# Binding a strand edge and a helical face of a DUF4268 protein

The surface covered by the binder consisted of an exposed β-strand and the helical face beside it. It belonged to a DUF4268 domain-containing protein from *Methanosphaera*, and the binder was a 63-residue miniprotein. All structures and binding outcomes described here were predicted, and none was tested by experiment.

Target sequence: MKLSNVKKSLAHLSLKINTQKKHILTQIWIKNNNELFEYLFTNKETIEEELGFELFWRNKENNKSSTIGIRRNIDSIKKDNWDEYIKWHIDMGEKFNKVFTPIIKEFENEHC

Starting binder: QPNYFRIRGYVDKEDGSIELEDPGFFQGYRPYTEEEIEAIKKAYKELLEEIEKLIKEEEEENQ

This is the structural model for those sequences.
């Protein structure tokens, strides 16, 4: 608990639905930590190979946060589609956790 | 080592988006538990129902 509270500002998993642009999104959100972003970026090819798809990599948007993730276009937010979107987010969250978590832990061990 | 998994959702009025956050997930690799999956589903459906209601209200105003 104590260690996690101190470190919880490093990054978090974010699951988004954008109703205006009609896409769903899974991303790692990094608050003001360029060192972590660059560390992950050094591993970009390995990360994308392990996931099986390309990601967007956006550094220091408005000098505050960085994001790494993937978007999927959707047709609508009708109830018939909700289970599909929920399943996608759960699957992607688990994939991101499997691939990103060991690398983030490696970063923490090297930057203690 | 404890894992901090926190699922919370909100609507961003300017962006028109729904966001769910899990700030503790990267503390250790493991699959989501059944409880975590149900929390994600519940938060997701609540936010989607909110958006659906707003869309219906807007359609009624345009008639």

In the starting model, the binder's second strand paired with target Leu13, Leu15 and Ile17 through backbone hydrogen bonds. The following loop crossed the target helix near Glu94 and Asn97, and the binder's own helix covered target Trp82, Ile86 and Ile90. Each variant was compared with the parent sequence, the best design up to that point.

## The N-terminus and the paired strand

Pro2→Met left predicted affinity essentially unchanged. Neither residue made lasting contact from this position in the binder's N-terminal loop, so the flexible, hydrophobic methionine had no evident partner.

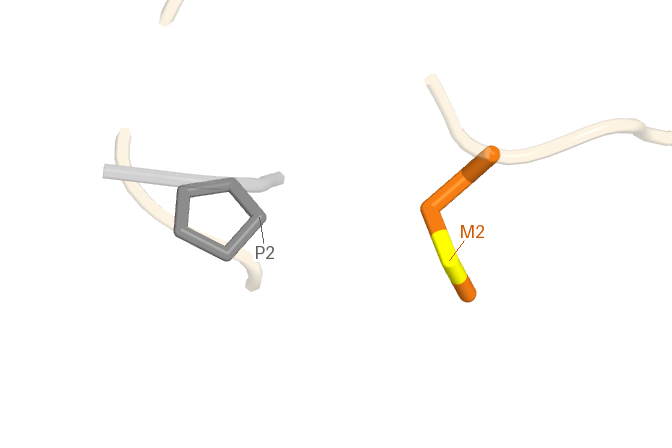
Pro2→Met, with the old binder superposed on the new pose and no target residue near enough to draw; close-ups show old side chains in gray, new ones in orange and target residues in blue. Each close-up shows one of several predicted models, with close polar atoms joined by dashes; some don't hold up in repeat predictions, and the text doesn't count them.

Leu20→Gln was also neutral in silico. Glutamine preserved both the backbone hydrogen bonding and the packing that leucine had with target Leu15. Strand pairing uses main-chain atoms, which may explain why a polar side chain was tolerated. The starting design remained the parent sequence.

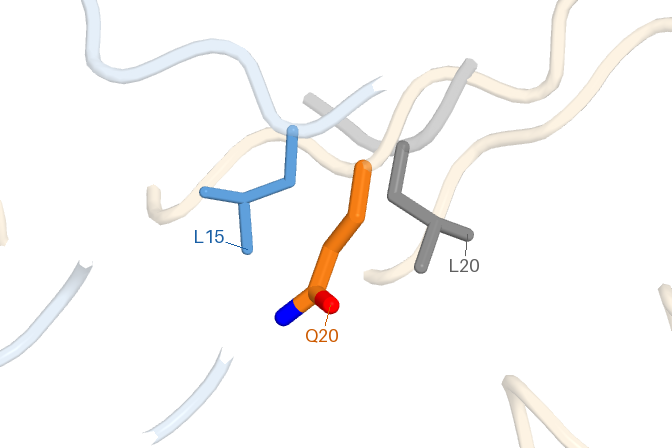
Leu20→Gln beside target Leu15.

## The binder helix and its connecting loop

Glu14→Gln + Ile40→Met + Lys45→Met made no appreciable difference to predicted affinity. The binder's loop residue 14 lost a marginal contact with target Gln20. In the binder helix, Met40 took over isoleucine's contact with target Ile90, while Met45 reached target Trp82 as well as Ile86. Methionine is compatible with these nonpolar neighbours, but the combination offered no net gain and was set aside.

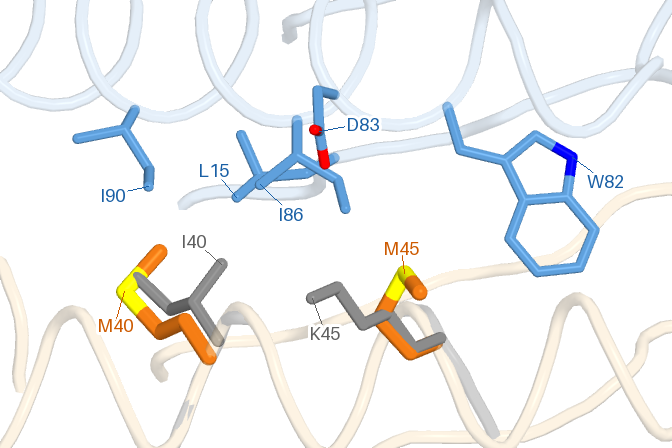
Lys45→Met and Ile40→Met with target Leu15, Trp82, Asp83, Ile86 and Ile90.

Tyr32→Ile outperformed the parent sequence in silico. Both residues, in the loop before the binder helix, lay against target Glu94 and formed a backbone hydrogen bond to it. The differences appeared elsewhere: binder Tyr29 gained a hydrogen bond and packing with target Glu94, and binder Phe5 reached target Gly93. Meanwhile, binder Asp22 lost its pairing with target Leu13, and binder Leu48 left target Ile17. A wholly nonpolar side chain may have let the loop settle more favorably, although these mixed changes did not establish a cause. Ile32 was carried forward.

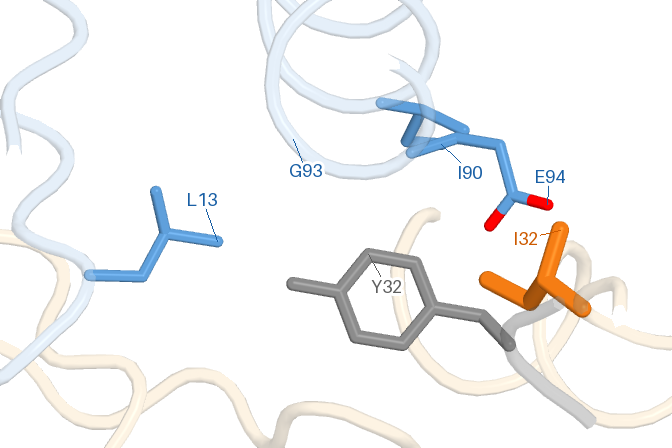
Tyr32→Ile with target Leu13, Ile90, Gly93 and Glu94.

With Leu48→Phe, predicted affinity fell. Leucine in the binder helix had touched target Trp82, and the ring extended this to Ile17, Tyr85 and Ile86. However, binder Lys41 lost contact with target Ile86, and the backbone hydrogen bond between binder Gln27 and target Lys105 disappeared. The rigid ring may have disturbed the seating of the binder even while touching more hydrophobic surface. Leu48 was retained.

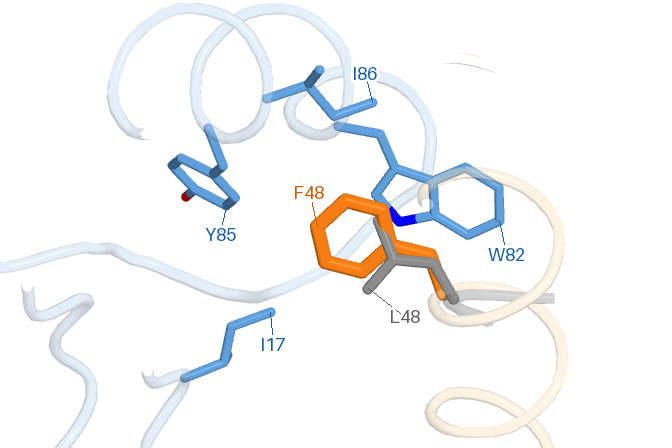
Leu48→Phe among target Ile17, Trp82, Tyr85 and Ile86.

Ile37→Val was expected neither to help nor to hurt. Valine, shorter by one carbon, still reached target Ile90 from the binder helix, although binder Phe5 lost its contact with target Gly93. Either branched side chain appeared adequate, and the parent sequence kept isoleucine.

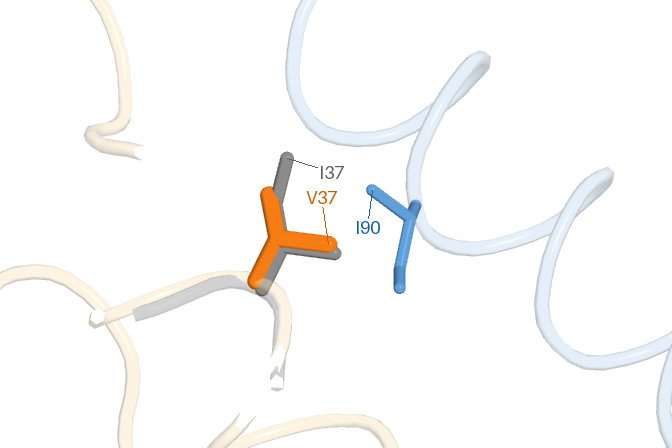
Ile37→Val against target Ile90.

## The strand edge and its neighbours

Asp12→Ser + Glu21→Met + Asp22→Phe gave a better predicted binder. Ser12, in the binder's first strand, gave up a salt bridge to target Lys16. In the second strand, the two acidic residues had only grazed the target. Now Met21 rested against target His12, while Phe22 restored backbone pairing with target Leu13 and covered Leu13 and Leu15.

Nonpolar side chains plausibly suited these leucines better than carboxylates, which are costly to remove from water. Binder Leu48 also regained target Ile17, though binder Leu20 lost its packing with target Leu15, and binder Ile55 left target Ile77. No individual edit could be credited, and all three entered the parent sequence.

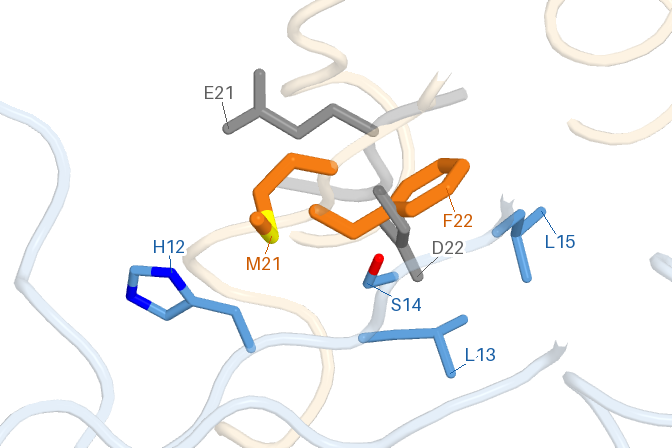
Asp22→Phe and Glu21→Met along target His12, Leu13, Ser14 and Leu15.

Predicted affinity was lower for Pro23→Lys + Ile37→Val + Lys45→Phe. Lys23 gave the binder loop a contact with target His12 that proline had lacked, and Val37 remained against target Ile90. Phe45 kept lysine's contacts with target Trp82 and Ile86 but could not form its salt bridge to Asp83. Since Val37 had been neutral earlier, the lost charge pair or the loss of proline's backbone restraint seemed likelier causes. None of the edits was kept.

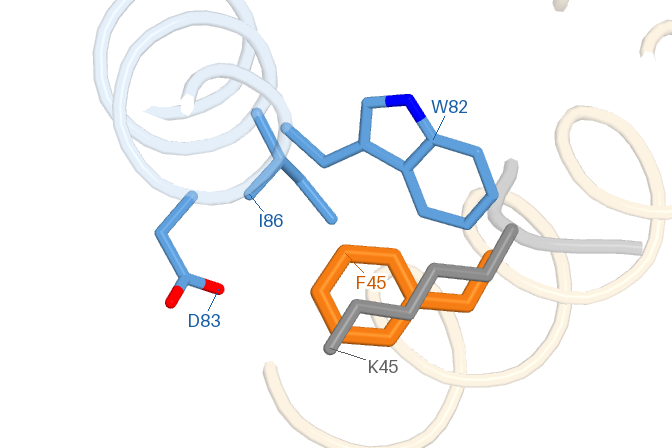
Lys45→Phe with target Trp82, Asp83 and Ile86.

Glu14→Asp performed on a par with the parent sequence in silico and was not adopted. A backbone hydrogen bond between this binder loop position and target Gln20 dwindled to a glancing contact, suggesting that the bond contributed little.

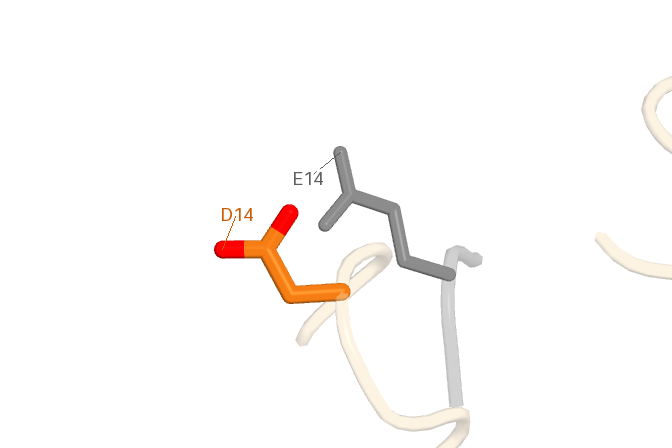
Glu14→Asp, with no target residue close enough to be shown.

Ser17→Thr + Glu19→Tyr + Ile32→Leu underperformed in silico. In the binder strand, serine had rested against target Asn18, whereas threonine only brushed Lys16, Ile17 and Asn18. Tyr19 stayed beside target Lys16 but lost glutamate's hydrogen bond and packing with Ser14. Leu32 reproduced isoleucine's interactions with target Glu94. The visible losses thus lay along the strand, though they did not identify a responsible edit, and the parent sequence stood.

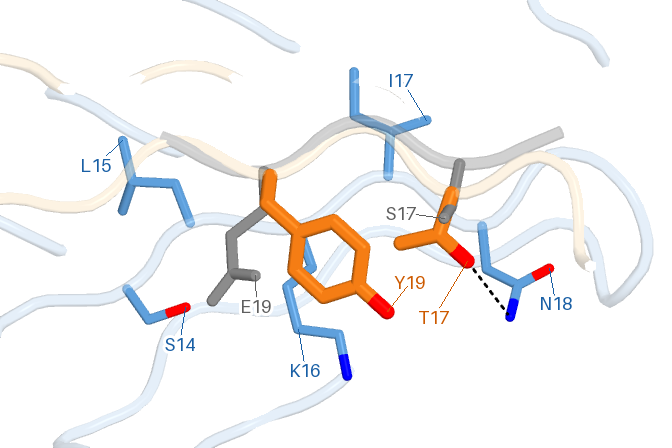
Glu19→Tyr and Ser17→Thr opposite target Ser14, Leu15, Lys16, Ile17 and Asn18.

## The helical face and the rim of the site

For Glu14→His + Ile32→Arg, predicted affinity fell sharply. Binder His14 lost the backbone hydrogen bond to target Gln20. Arg32 formed a salt bridge with target Glu94, but the backbone hydrogen bond to that residue was gone, as was the pairing of binder Phe22 with target Leu13. Other edits at position 14 had been tolerated, so arginine was the likelier cause. Its long, charged side chain may have displaced the loop, at a cost that the salt bridge could not repay. The variant was discarded.

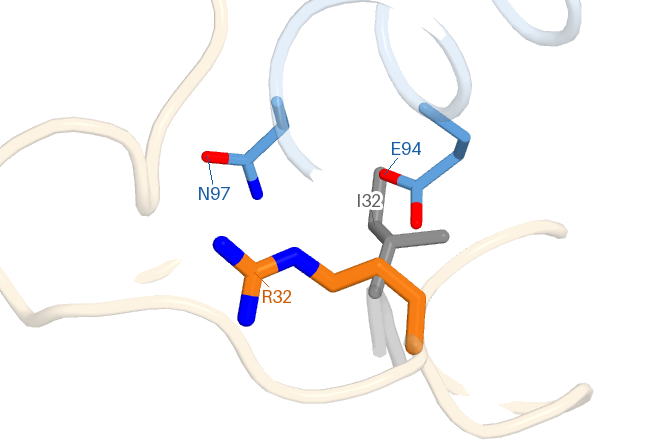
Ile32→Arg near target Glu94 and Asn97.

Ile32→Phe + Ile51→Glu was expected to help. Phe32 preserved the interactions with target Glu94 and added contacts with Leu13, Ile90 and Gly93. Glycine leaves an open patch on a helix that a flat ring can cover, and phenylalanine, unlike the original tyrosine, has no hydroxyl to accommodate. In the binder helix, Glu51 remained on the fringe near target Thr19 and Ile77, as isoleucine had been.

The pose also shifted: binder Met21 reached target Trp29, while binder Tyr29 left target Asn97 and Thr101. Phe32 offered the clearer explanation, but its effect was not isolated. Both edits were carried forward.

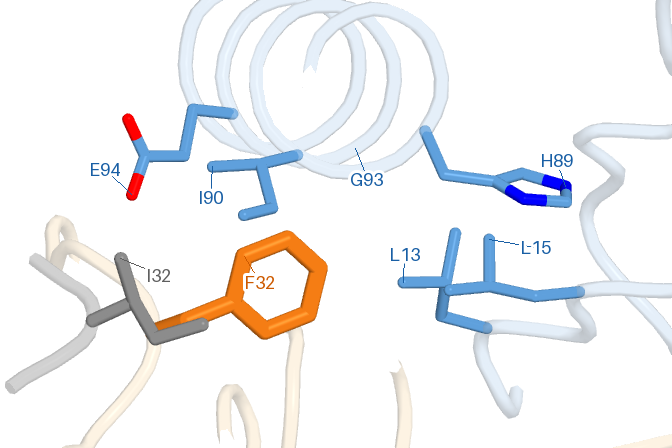
Ile32→Phe with target Leu13, Leu15, His89, Ile90, Gly93 and Glu94, the old binder being superposed on the new pose.

Predicted affinity held steady with Tyr4→Gln. Tyrosine in the binder's N-terminal loop had touched target Lys2, whereas glutamine found no persistent partner. That peripheral contact appeared dispensable, and the parent sequence was left as it was.

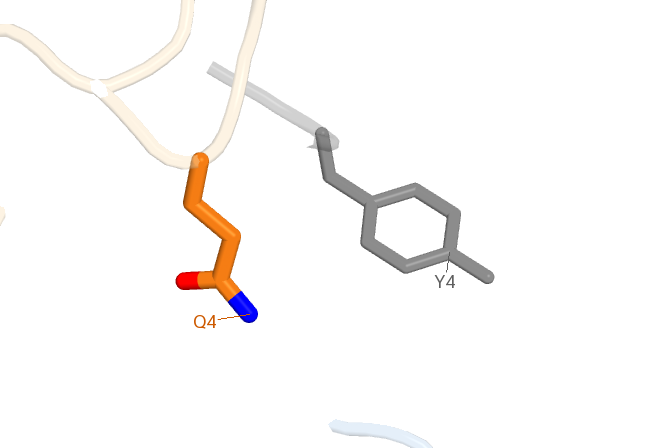
Tyr4→Gln, with the old binder overlaid on the new pose and no target residue within drawing range.

Glu19→Tyr + Lys45→Met produced a poorer predicted binder. Binder Tyr19 exchanged the hydrogen bond to target Ser14 for one to Lys16, while Met45 lost lysine's contact with target Trp82. Either change could have contributed, and neither was retained.

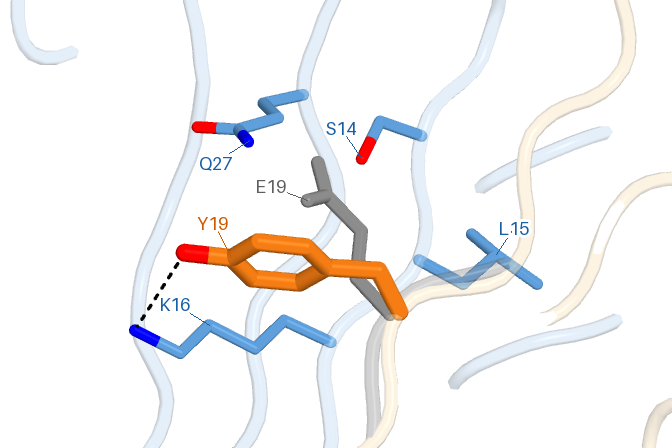
Glu19→Tyr with target Ser14, Leu15, Lys16 and Gln27.

Tyr44→Phe raised predicted affinity. Tyrosine in the binder helix had hydrogen-bonded to target His89 and the backbone of Tyr85. Phenylalanine gave up those bonds and the contacts with target Ile77, Trp82 and Tyr85, but kept Ile17, Ile86 and His89 and gained Leu15. Nearby, binder Asp15 formed a salt bridge with target Lys16. Removing the hydroxyl may have allowed the ring to settle into the nonpolar groove between the target's strand and helix. This variant became the parent sequence.

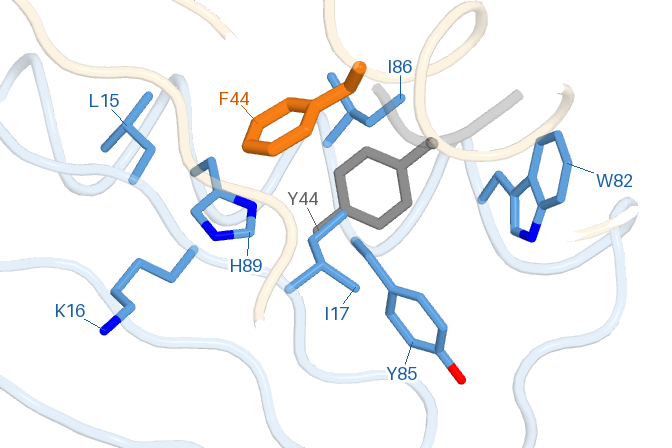
Tyr44→Phe among target Leu15, Lys16, Ile17, Trp82, Tyr85, Ile86 and His89.

## The polar partners of the strand and loop

Glu19→Asp + Tyr29→Glu was expected to hurt. Binder Asp19 preserved glutamate's interactions with target Ser14 and Lys16. Glu29, in the binder loop, abandoned tyrosine's contacts with target Asn97 and Lys98 for a salt bridge with Lys105. Binder Phe26 also lost target Phe96 and Asn97, and binder Gly24 lost its backbone hydrogen bond to target His12. This rearrangement pointed to position 29, although a cost from the shorter Asp19 could not be excluded. Both edits were dropped.

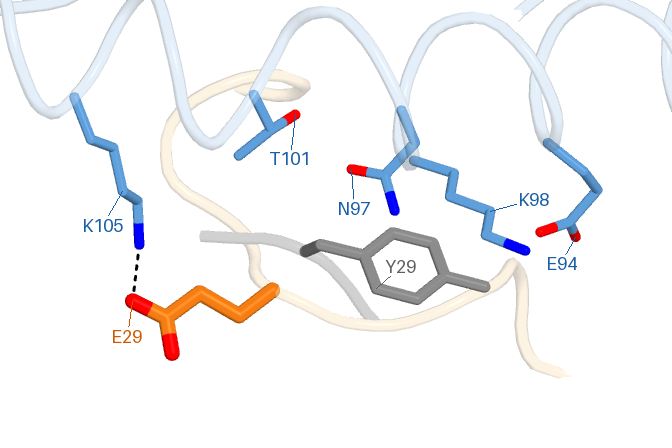
Tyr29→Glu with target Glu94, Asn97, Lys98, Thr101 and Lys105.

Glu19→Tyr on its own underperformed the parent sequence in silico. The ring stayed against target Lys16, but the hydrogen bond to Ser14 was lost, and binder Asp15 and Ser17 both lost interactions with target Asn18. Glutamate probably suited this position because it could accept a hydrogen bond from the serine while complementing the lysine's charge. The result suggested that Tyr19 had also burdened the earlier combinations containing it, and Glu19 was retained.

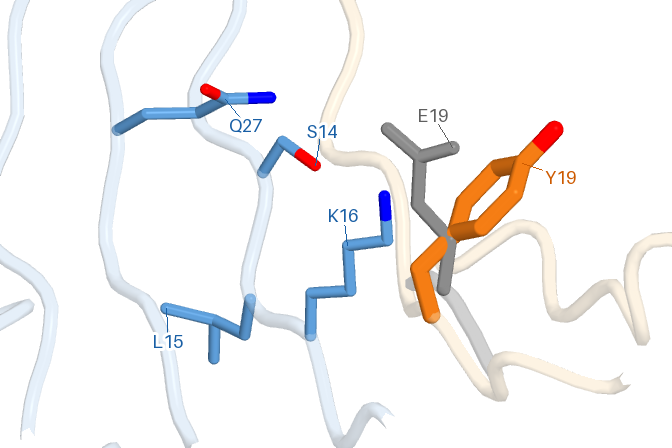
Glu19→Tyr as a single edit, with target Ser14, Leu15, Lys16 and Gln27.

## The assembled interface

The best design carried Asp12→Ser + Glu21→Met + Asp22→Phe + Tyr32→Phe + Tyr44→Phe + Ile51→Glu. It was a far better predicted binder than the starting design, and its interface was modelled with confidence.

Final binder: QPNYFRIRGYVSKEDGSIELMFPGFFQGYRPFTEEEIEAIKKAFKELLEEEEKLIKEEEEENQ

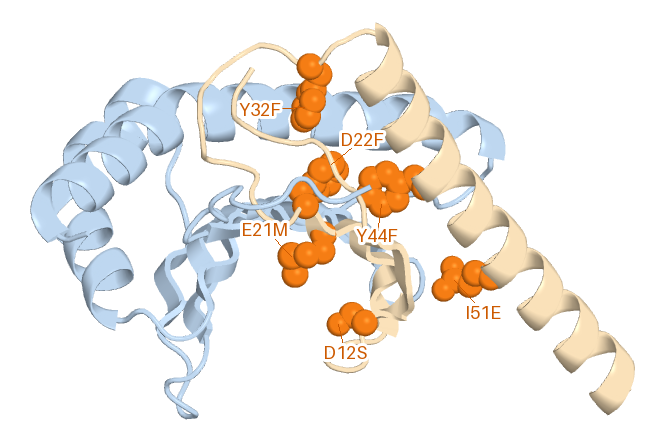
The final complex, with the target in pale blue, the binder in pale orange and side chains that differ from the start as orange spheres.

## What the target asked of a binder

The predictions favored a binder strand paired through positions 18, 20 and 22 with target Ile17, Leu15 and Leu13. Along it, they favored glutamate at 19, facing target Ser14 and Lys16, and nonpolar Met21 and Phe22, which were only tested together with Ser12.

On the helical face, the preferred design placed phenylalanine at binder position 32 over target Gly93 and at 44 between target Leu15 and Ile86. Leucine at 48 met target Trp82, and aliphatic residues at 37 and 40 covered target Ile90. Binder Phe26, never edited, lay among target Leu13, Phe96, Phe100 and Ile104, while the backbone of binder Arg30 and Phe32 held the loop to target Asn97 and Glu94. The binder's N-terminus tolerated the changes tried.

The predictions argued against tyrosine at binder positions 19 and 44 and phenylalanine at 48. Less certainly, because other edits accompanied them, they disfavored arginine at 32, glutamate at 29 and phenylalanine in place of Lys45. Extra contacts or new salt bridges did not raise predicted affinity when they came at the expense of backbone hydrogen bonds.